Designing an antibody against a Pseudomonas DUF1652 protein

The surface this antibody Fv covers on the Pseudomonas DUF1652 domain-containing protein is formed mainly by a helix and the strands beside it. It offers a hydrophobic patch, charged side chains around that patch, and backbone available for hydrogen bonding. Every structure and every effect on binding described here is predicted by computation, not measured.

Target sequence: MISLLELRHIIETAFLPTQCVCTIDADNRLMVQLINPVTQVEELTVAGIDPVDLSSSRAIAKFVVEIKEEARLRRDASVRSYRRG

Starting antibody: VH: QVQLVQSGAEVKKPGASVKVSCKASGYTFSNSYVNWMRQAPGQGLEWMGWIKESNGETTYADKFQGRVTFTLDTSISTAYMELSRLRSDDTAVYYCARQSWIQDDLAYWGQGTLVTVSS VL: DVVMTQSPLSLPVTLGQPASISCRSSQSLVDSQGVSYLHWYLQKPGQSPQLLIYLASKRQSGVPDRFSGSGSGTDFTLKISRVEAEDVGVYYCMQSKQYPLTFGQGTKLEIK

A model of the two together, with the target as the first chain:
Amino acid sequence: MISLLELRHIIETAFLPTQCVCTIDADNRLMVQLINPVTQVEELTVAGIDPVDLSSSRAIAKFVVEIKEEARLRRDASVRSYRRG
Amino acid sequence: QVQLVQSGAEVKKPGASVKVSCKASGYTFSNSYVNWMRQAPGQGLEWMGWIKESNGETTYADKFQGRVTFTLDTSISTAYMELSRLRSDDTAVYYCARQSWIQDDLAYWGQGTLVTVSS
Amino acid sequence: DVVMTQSPLSLPVTLGQPASISCRSSQSLVDSQGVSYLHWYLQKPGQSPQLLIYLASKRQSGVPDRFSGSGSGTDFTLKISRVEAEDVGVYYCMQSKQYPLTFGQGTKLEIK
């Protein structure tokens, strides 16, 4: 098992150049925030992640891929939905 | 980009069944849940349950347990909701919505399917 | 079941003025991390609901910054700093802390 500090580091570096802030609280739950490095707008926040679910390299990679995909999908949807008003 | 396209409006008599389809595109149909909601005319939203895209596992709200069935056809990225023994108070717009496995919110909704149950 | 109670149920607002909608849950929606599993949706006339705010305070991508969410635990507020004509519709809060997912009754925002 990798340490929580190592896990945080792996996650935060996996999204470069997109800024990622990974917060771990006293109950060892993760919150992952993606921030656009140019605009500083928070693009997506994922919370309530149990590190037990991220216990292997494969699980971590899958998690990172899913966050990237979800952020992309939300950007695409928001351009269409709200613009039409 | 994510689209959920639902089947067209249905008119049914009490006691019949209805099956609504929800065809997904713009994402990999294996990494999320299809949720079903309904909205009676002039009323609020009511959650009916979900089906997991990867394996067909279902959860039904207690109110609908025994009358609703969710199914999948993964070959065409489509989810189905079947409601049986229809009553006039089942008249509503039925929605599907995608929920990713990493988020609890419902960010992507179908256009809705009006089901009218009348004598 | 978690009961979600919205107020007001009808909200006539003068164009350009602020609006505030309250949502209260019958059970706490906050987890051990301090995150509240409360989301806000807008259903414009003739449309499907659209996500505005998730996790109580996070704006969905593309939502104008005149929308803001606040609150934690059981009491939540959606604010619109200056109402525009496109904001007309019914606003719903939804909790995702536990199943079944439950919605507030809706708040109908109208321009008076």

Antibody residues carry the prefix VH or VL and are numbered sequentially along each chain, and residues without a prefix belong to the target. Each round is compared with the parent sequence, the best design up to that point.

VH Asn31, in CDR-H1, touches Glu66 and hydrogen-bonds to it. What does VH Asn31→Tyr do?

Predicted stability stays about the same, so the parent sequence is kept. The tyrosine leaves Glu66 and rests against Lys62, while contacts with Ala77 and Tyr82 are lost elsewhere. The gains and losses may simply cancel.

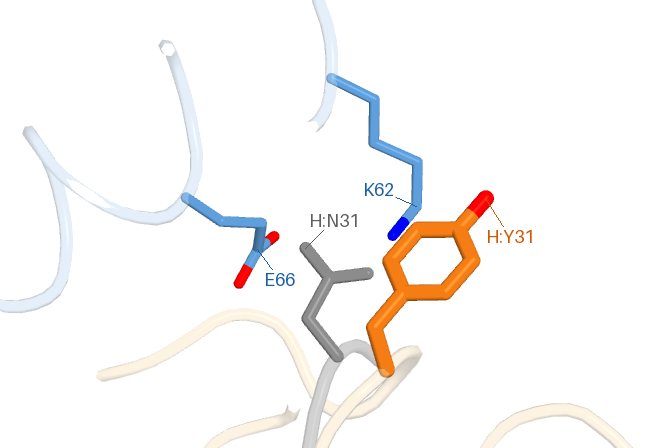
VH Asn31→Tyr beside Lys62 and Glu66, with the old side chain in gray, the new one in orange and target residues in blue. These views use one predicted model apiece and draw its polar contacts as dashes; the discussion ignores those that don't recur across predictions.

In CDR-L1, VL Ser32 hydrogen-bonds to Asp27. How does the complex respond to VL Ser32→Asn?

The substitution is predicted to be neutral and is not adopted. Asparagine keeps the hydrogen bond and also lies against Asp27, which suggests that either small polar residue can serve this target loop.

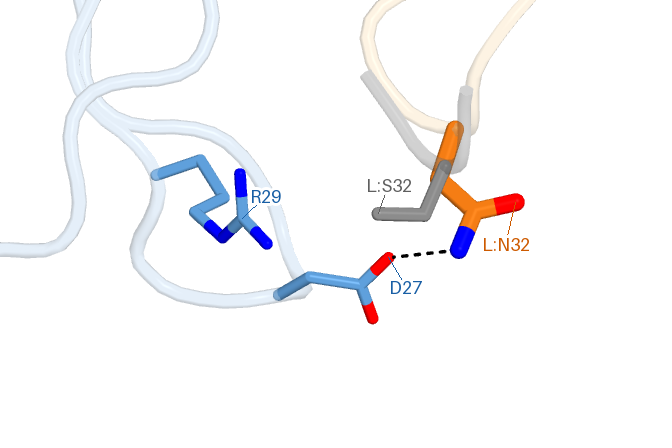
VL Ser32→Asn with Asp27 and Arg29.

VH Gln103, in CDR-H3, hydrogen-bonds to the backbone of Thr45 and leans on Arg74. What follows from VH Gln103→Phe?

This is predicted to destabilize the complex greatly, and glutamine stays. The variant cannot be placed reliably on the target, so its contacts are unknown. A phenyl ring cannot make the backbone hydrogen bond, and it may also be too bulky here.

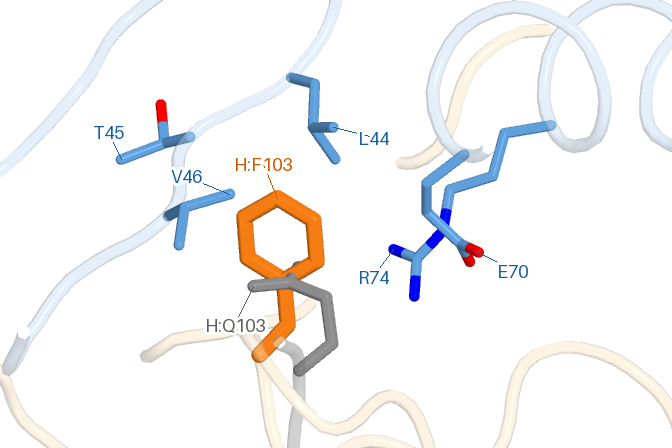
VH Gln103→Phe laid onto the parent's pose, near Thr45, Glu70 and Arg74.

At the end of CDR-H3, VH Tyr108 touches Leu73, Arg74 and Ala77 and hydrogen-bonds to the Arg74 backbone. What happens when VH Tyr108→Phe removes its hydroxyl?

The change is predicted to stabilize the complex and enters the parent sequence. The ring still lies against Leu73 and Arg74, without the hydrogen bond or the Ala77 contact. Contacts alone do not explain the gain, but the bond may not have repaid the cost of taking the hydroxyl out of water.

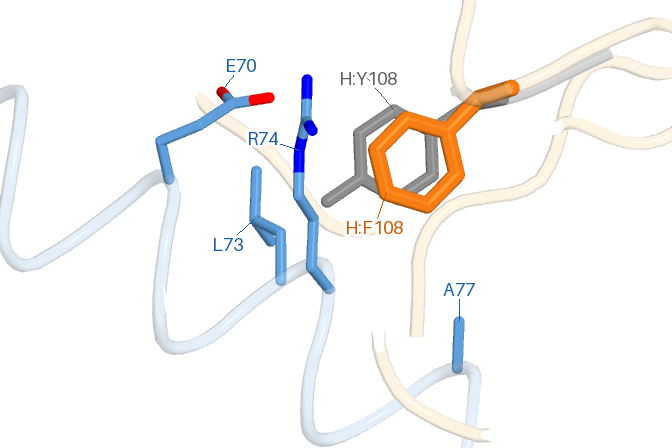
VH Tyr108→Phe with Leu73, Arg74 and Ala77.

VH Ile102, in CDR-H3, now sits among Val46, Phe63, Glu66 and Ile67. What is the effect of VH Ile102→Tyr?

Little changes in the predicted stability, and isoleucine remains. Tyrosine reaches the same residues and adds a hydrogen bond to Glu66, while VH Trp101 loses its contact with that glutamate. The hydrophobic patch appears to have room for a ring.

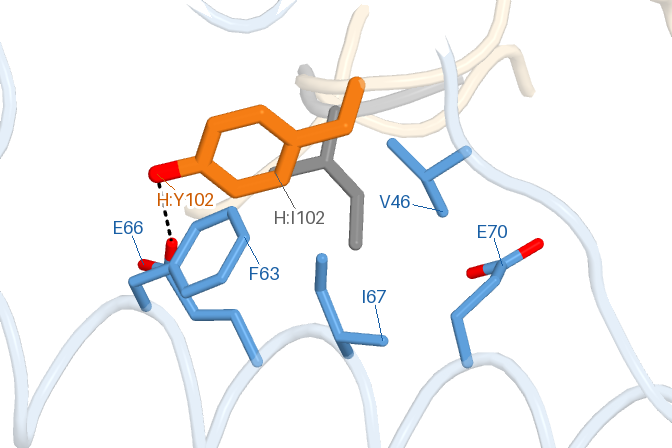
VH Ile102→Tyr among Val46, Phe63, Glu66 and Ile67.

With the same isoleucine on the same patch, how does VH Ile102→Thr fare?

Threonine is predicted to destabilize the complex and is set aside. It touches only Val46 and Glu70. Elsewhere, VH Ser100 gains hydrogen bonds to Glu70 and Arg74, but VL Tyr54 lets go of Thr45. A smaller, more polar side chain probably covers Phe63 and Ile67 too poorly.

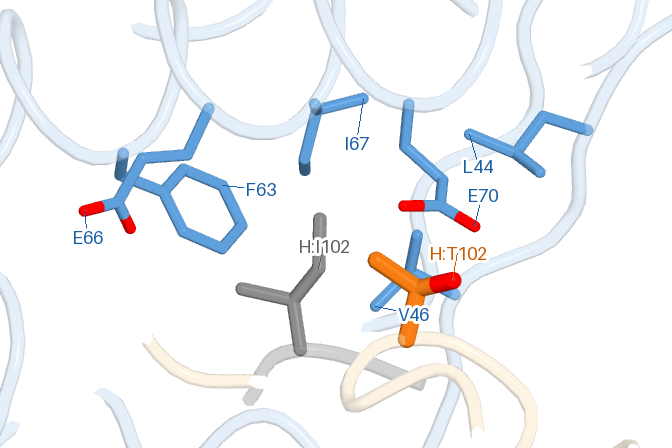
VH Ile102→Thr with Val46, Phe63, Ile67 and Glu70.

What if VH Ile102→Val, on that patch, is paired with VH Phe108→Tyr, whose ring rests on Leu73 and Arg74?

Together they are predicted to destabilize the complex, so neither is kept. Valine retains Val46, Phe63 and Ile67 and trades Glu66 for Glu70. The tyrosine bonds to the backbone of Leu73 and Arg74 and regains Ala77. Undoing the earlier gain at VH position 108 could account for the result, leaving valine's own effect uncertain.

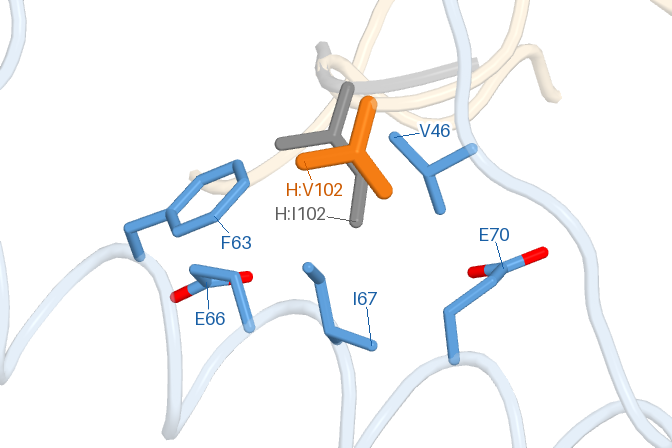
VH Ile102→Val with Val46, Phe63, Ile67 and Glu70.

The framework residue VL Tyr54 lies against Thr45 and hydrogen-bonds to its backbone. What comes of combining VL Tyr54→Leu with VH Phe108→Tyr, beside Leu73 and Arg74?

A large destabilization is predicted, and the parent sequence stands. VH Tyr108 again bonds to the helix backbone, while the leucine loses Thr45 and only grazes Arg74. VL Gln60 also loses its hydrogen bond to Arg74. The drop exceeds what the reversion alone would suggest, which points to a role for VL Tyr54, although this round changes both positions.

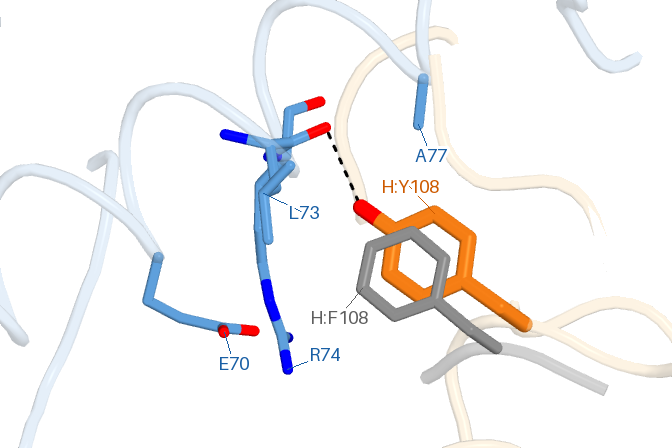
VH Phe108→Tyr with Leu73, Arg74 and Ala77.

VH Arg98, at the base of CDR-H3, forms a salt bridge with Glu70. What does VH Arg98→Thr bring?

It is predicted to destabilize the complex severely and is dropped. No dependable binding arrangement emerges. Threonine is short and uncharged, so loss of the salt bridge is a likely cause.

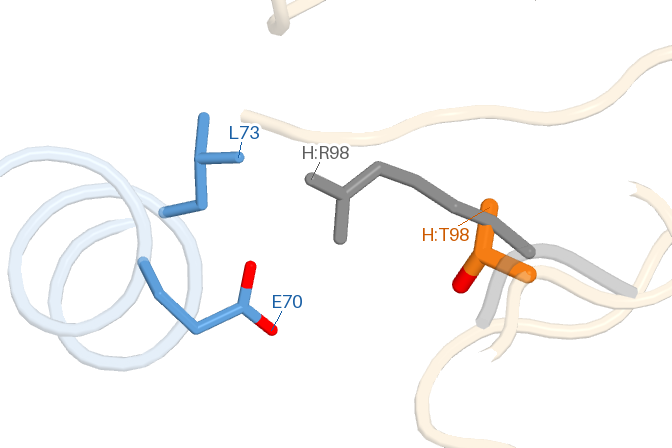
VH Arg98→Thr laid onto the parent's pose, near Glu70 and Leu73.

Suppose VH Arg98→Asn replaces that partner of Glu70, while VL Asp31→His changes a CDR-L1 residue with no lasting target contact. What is the result?

The pair is predicted to be strongly destabilizing, and neither substitution is carried forward. Here too the antibody's placement is uncertain. Given the previous round, losing the arginine could be enough, and the histidine cannot be judged separately.

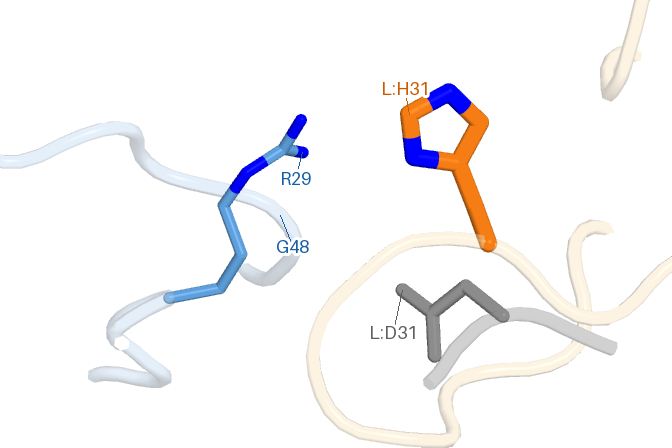
VL Asp31→His laid onto the parent's pose, near Arg29 and Gly48.

VH Trp101 in CDR-H3 rests on Glu66, and VL Ser61 in CDR-L2 hydrogen-bonds to Ser78. How do VH Trp101→Arg and VL Ser61→His act together?

They are predicted to stabilize the complex, and both join the parent sequence. The arginine forms a salt bridge with Glu66, as VH Asn31 loses its hold on that residue. The histidine keeps a bond to Ser78 and adds contact with Arg74 and Arg75. Charge pairing and wider coverage are both plausible reasons, and this round cannot separate them.

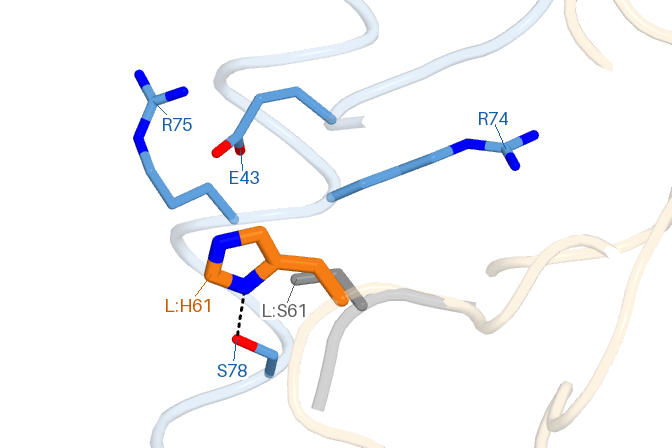
VL Ser61→His with Glu43, Arg74, Arg75 and Ser78.

VH Asp104 lies in CDR-H3 but makes no consistent contact with the target. What does VH Asp104→Ser do?

Serine is predicted to stabilize the complex and is carried forward. It does not engage the target either, yet VH Ser100 now meets Glu70, VH Gln103 meets Arg74, and VL Gln50 meets Tyr82. The effect is presumably indirect, perhaps through a shift in the loop or less negative charge near the target's glutamates.

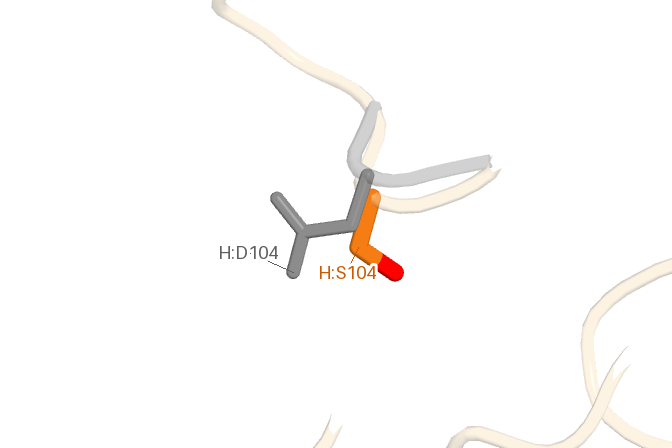
VH Asp104→Ser, with no target residue close enough to be drawn.

In CDR-L2, VL Gln60 lies against Arg74 and hydrogen-bonds to it. How does VL Gln60→Tyr compare?

The prediction is a less stable complex, so glutamine is retained. Tyrosine still touches Arg74 but makes no hydrogen bond, and VH Ser100 loses Glu70. The amide seems to supply a well-placed polar partner that the ring cannot replace.

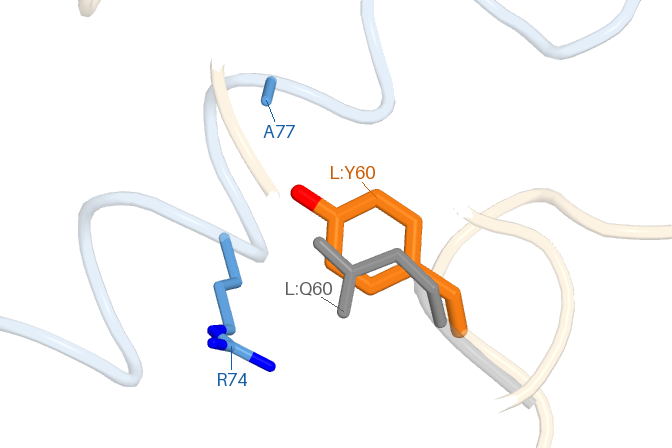
VL Gln60→Tyr with Arg74 and Ala77.

VH Asn31 now only brushes Lys62 and Glu66. What happens with VH Asn31→Trp?

Predicted stability is essentially unchanged, and the parent sequence stays. Tryptophan spreads over Lys62, Val65 and Glu66. As with tyrosine at this position, an aromatic contact at the edge of the site appears to be worth little.

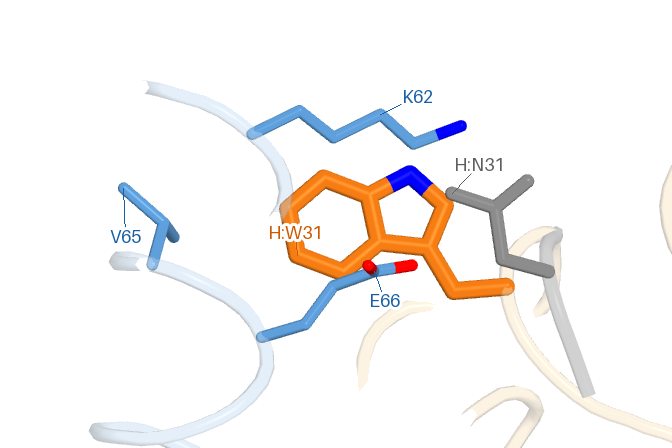
VH Asn31→Trp with Lys62, Val65 and Glu66.

VH Ile102 touches Val46, Phe63, Glu66 and Ile67, while VL Lys58 in CDR-L2 touches Thr45 and forms a salt bridge with Glu42. What results from VH Ile102→Trp with VL Lys58→Val?

The combination is predicted to make little difference and is not adopted. Tryptophan keeps Phe63 and Ile67, exchanges Val46 for Ile49, and hydrogen-bonds to Glu66. Valine touches Glu42 and Thr45 without the salt bridge, and VL Asp31 comes close to the like-charged Asp25. Both substitutions may be neutral, or a gain may be masking a loss.

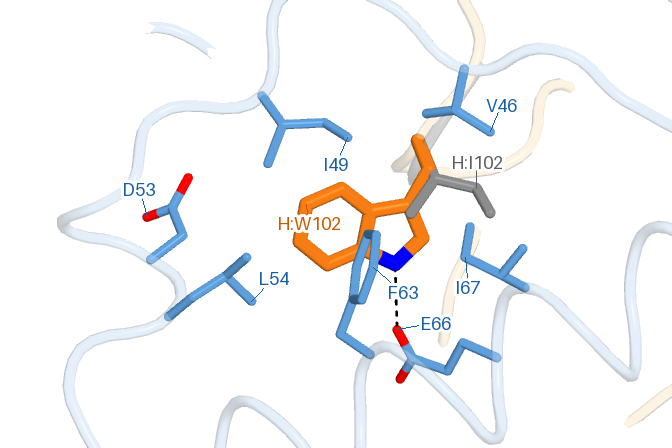
VH Ile102→Trp with Val46, Ile49, Phe63, Glu66 and Ile67.

VH Arg98 pairs with Glu70, and VH Gln103 spans the Thr45 backbone and Arg74. What do VH Arg98→His and VH Gln103→Asn do in combination?

This pair is predicted to destabilize the complex and is discarded. Histidine scarcely reaches Glu70, and asparagine keeps the backbone bond but loses Arg74. Both side chains may be too short, though their shares of the loss are unknown.

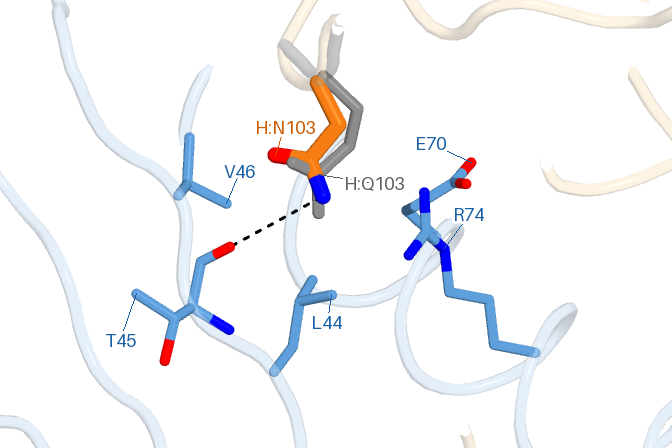
VH Gln103→Asn with Thr45, Glu70 and Arg74.

The best design overall carries VH Trp101→Arg, VH Asp104→Ser, VH Tyr108→Phe and VL Ser61→His. Its interface is modelled with confidence, and it is predicted to form a far more stable complex than the starting antibody.

Final antibody: VH: QVQLVQSGAEVKKPGASVKVSCKASGYTFSNSYVNWMRQAPGQGLEWMGWIKESNGETTYADKFQGRVTFTLDTSISTAYMELSRLRSDDTAVYYCARQSRIQSDLAFWGQGTLVTVSS VL: DVVMTQSPLSLPVTLGQPASISCRSSQSLVDSQGVSYLHWYLQKPGQSPQLLIYLASKRQHGVPDRFSGSGSGTDFTLKISRVEAEDVGVYYCMQSKQYPLTFGQGTKLEIK

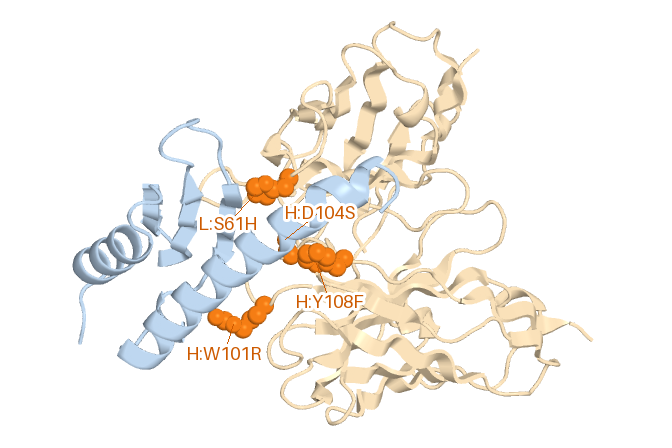
The whole final complex, with the target in pale blue, the antibody in pale orange and the side chains that differ from the start as orange spheres.

Along the target's helix, the predictions favor long, positively charged side chains facing the glutamates, above all VH Arg98 at Glu70. VH Arg101 at Glu66 is favored too, though only in company with VL His61 near Arg74, Arg75 and Ser78. The patch of Val46, Phe63 and Ile67 suits a sizeable hydrophobic residue at VH position 102, where isoleucine suffices and tyrosine does as well. Against Leu73 and Arg74, phenylalanine is preferred to tyrosine at VH position 108, and serine is preferred to aspartate at VH position 104.

The favored designs also keep VH Gln103 and VL Tyr54 bonded to the Thr45 backbone, with VL Gln60 and VH Asp105 as polar partners for Arg74. The predictions argue against shortening VH Arg98, putting threonine on the hydrophobic patch, replacing either of those glutamines with an aromatic ring and, less certainly, giving up VL Tyr54. The larger side chains tried at VH position 31 and VL position 32 bring no predicted benefit.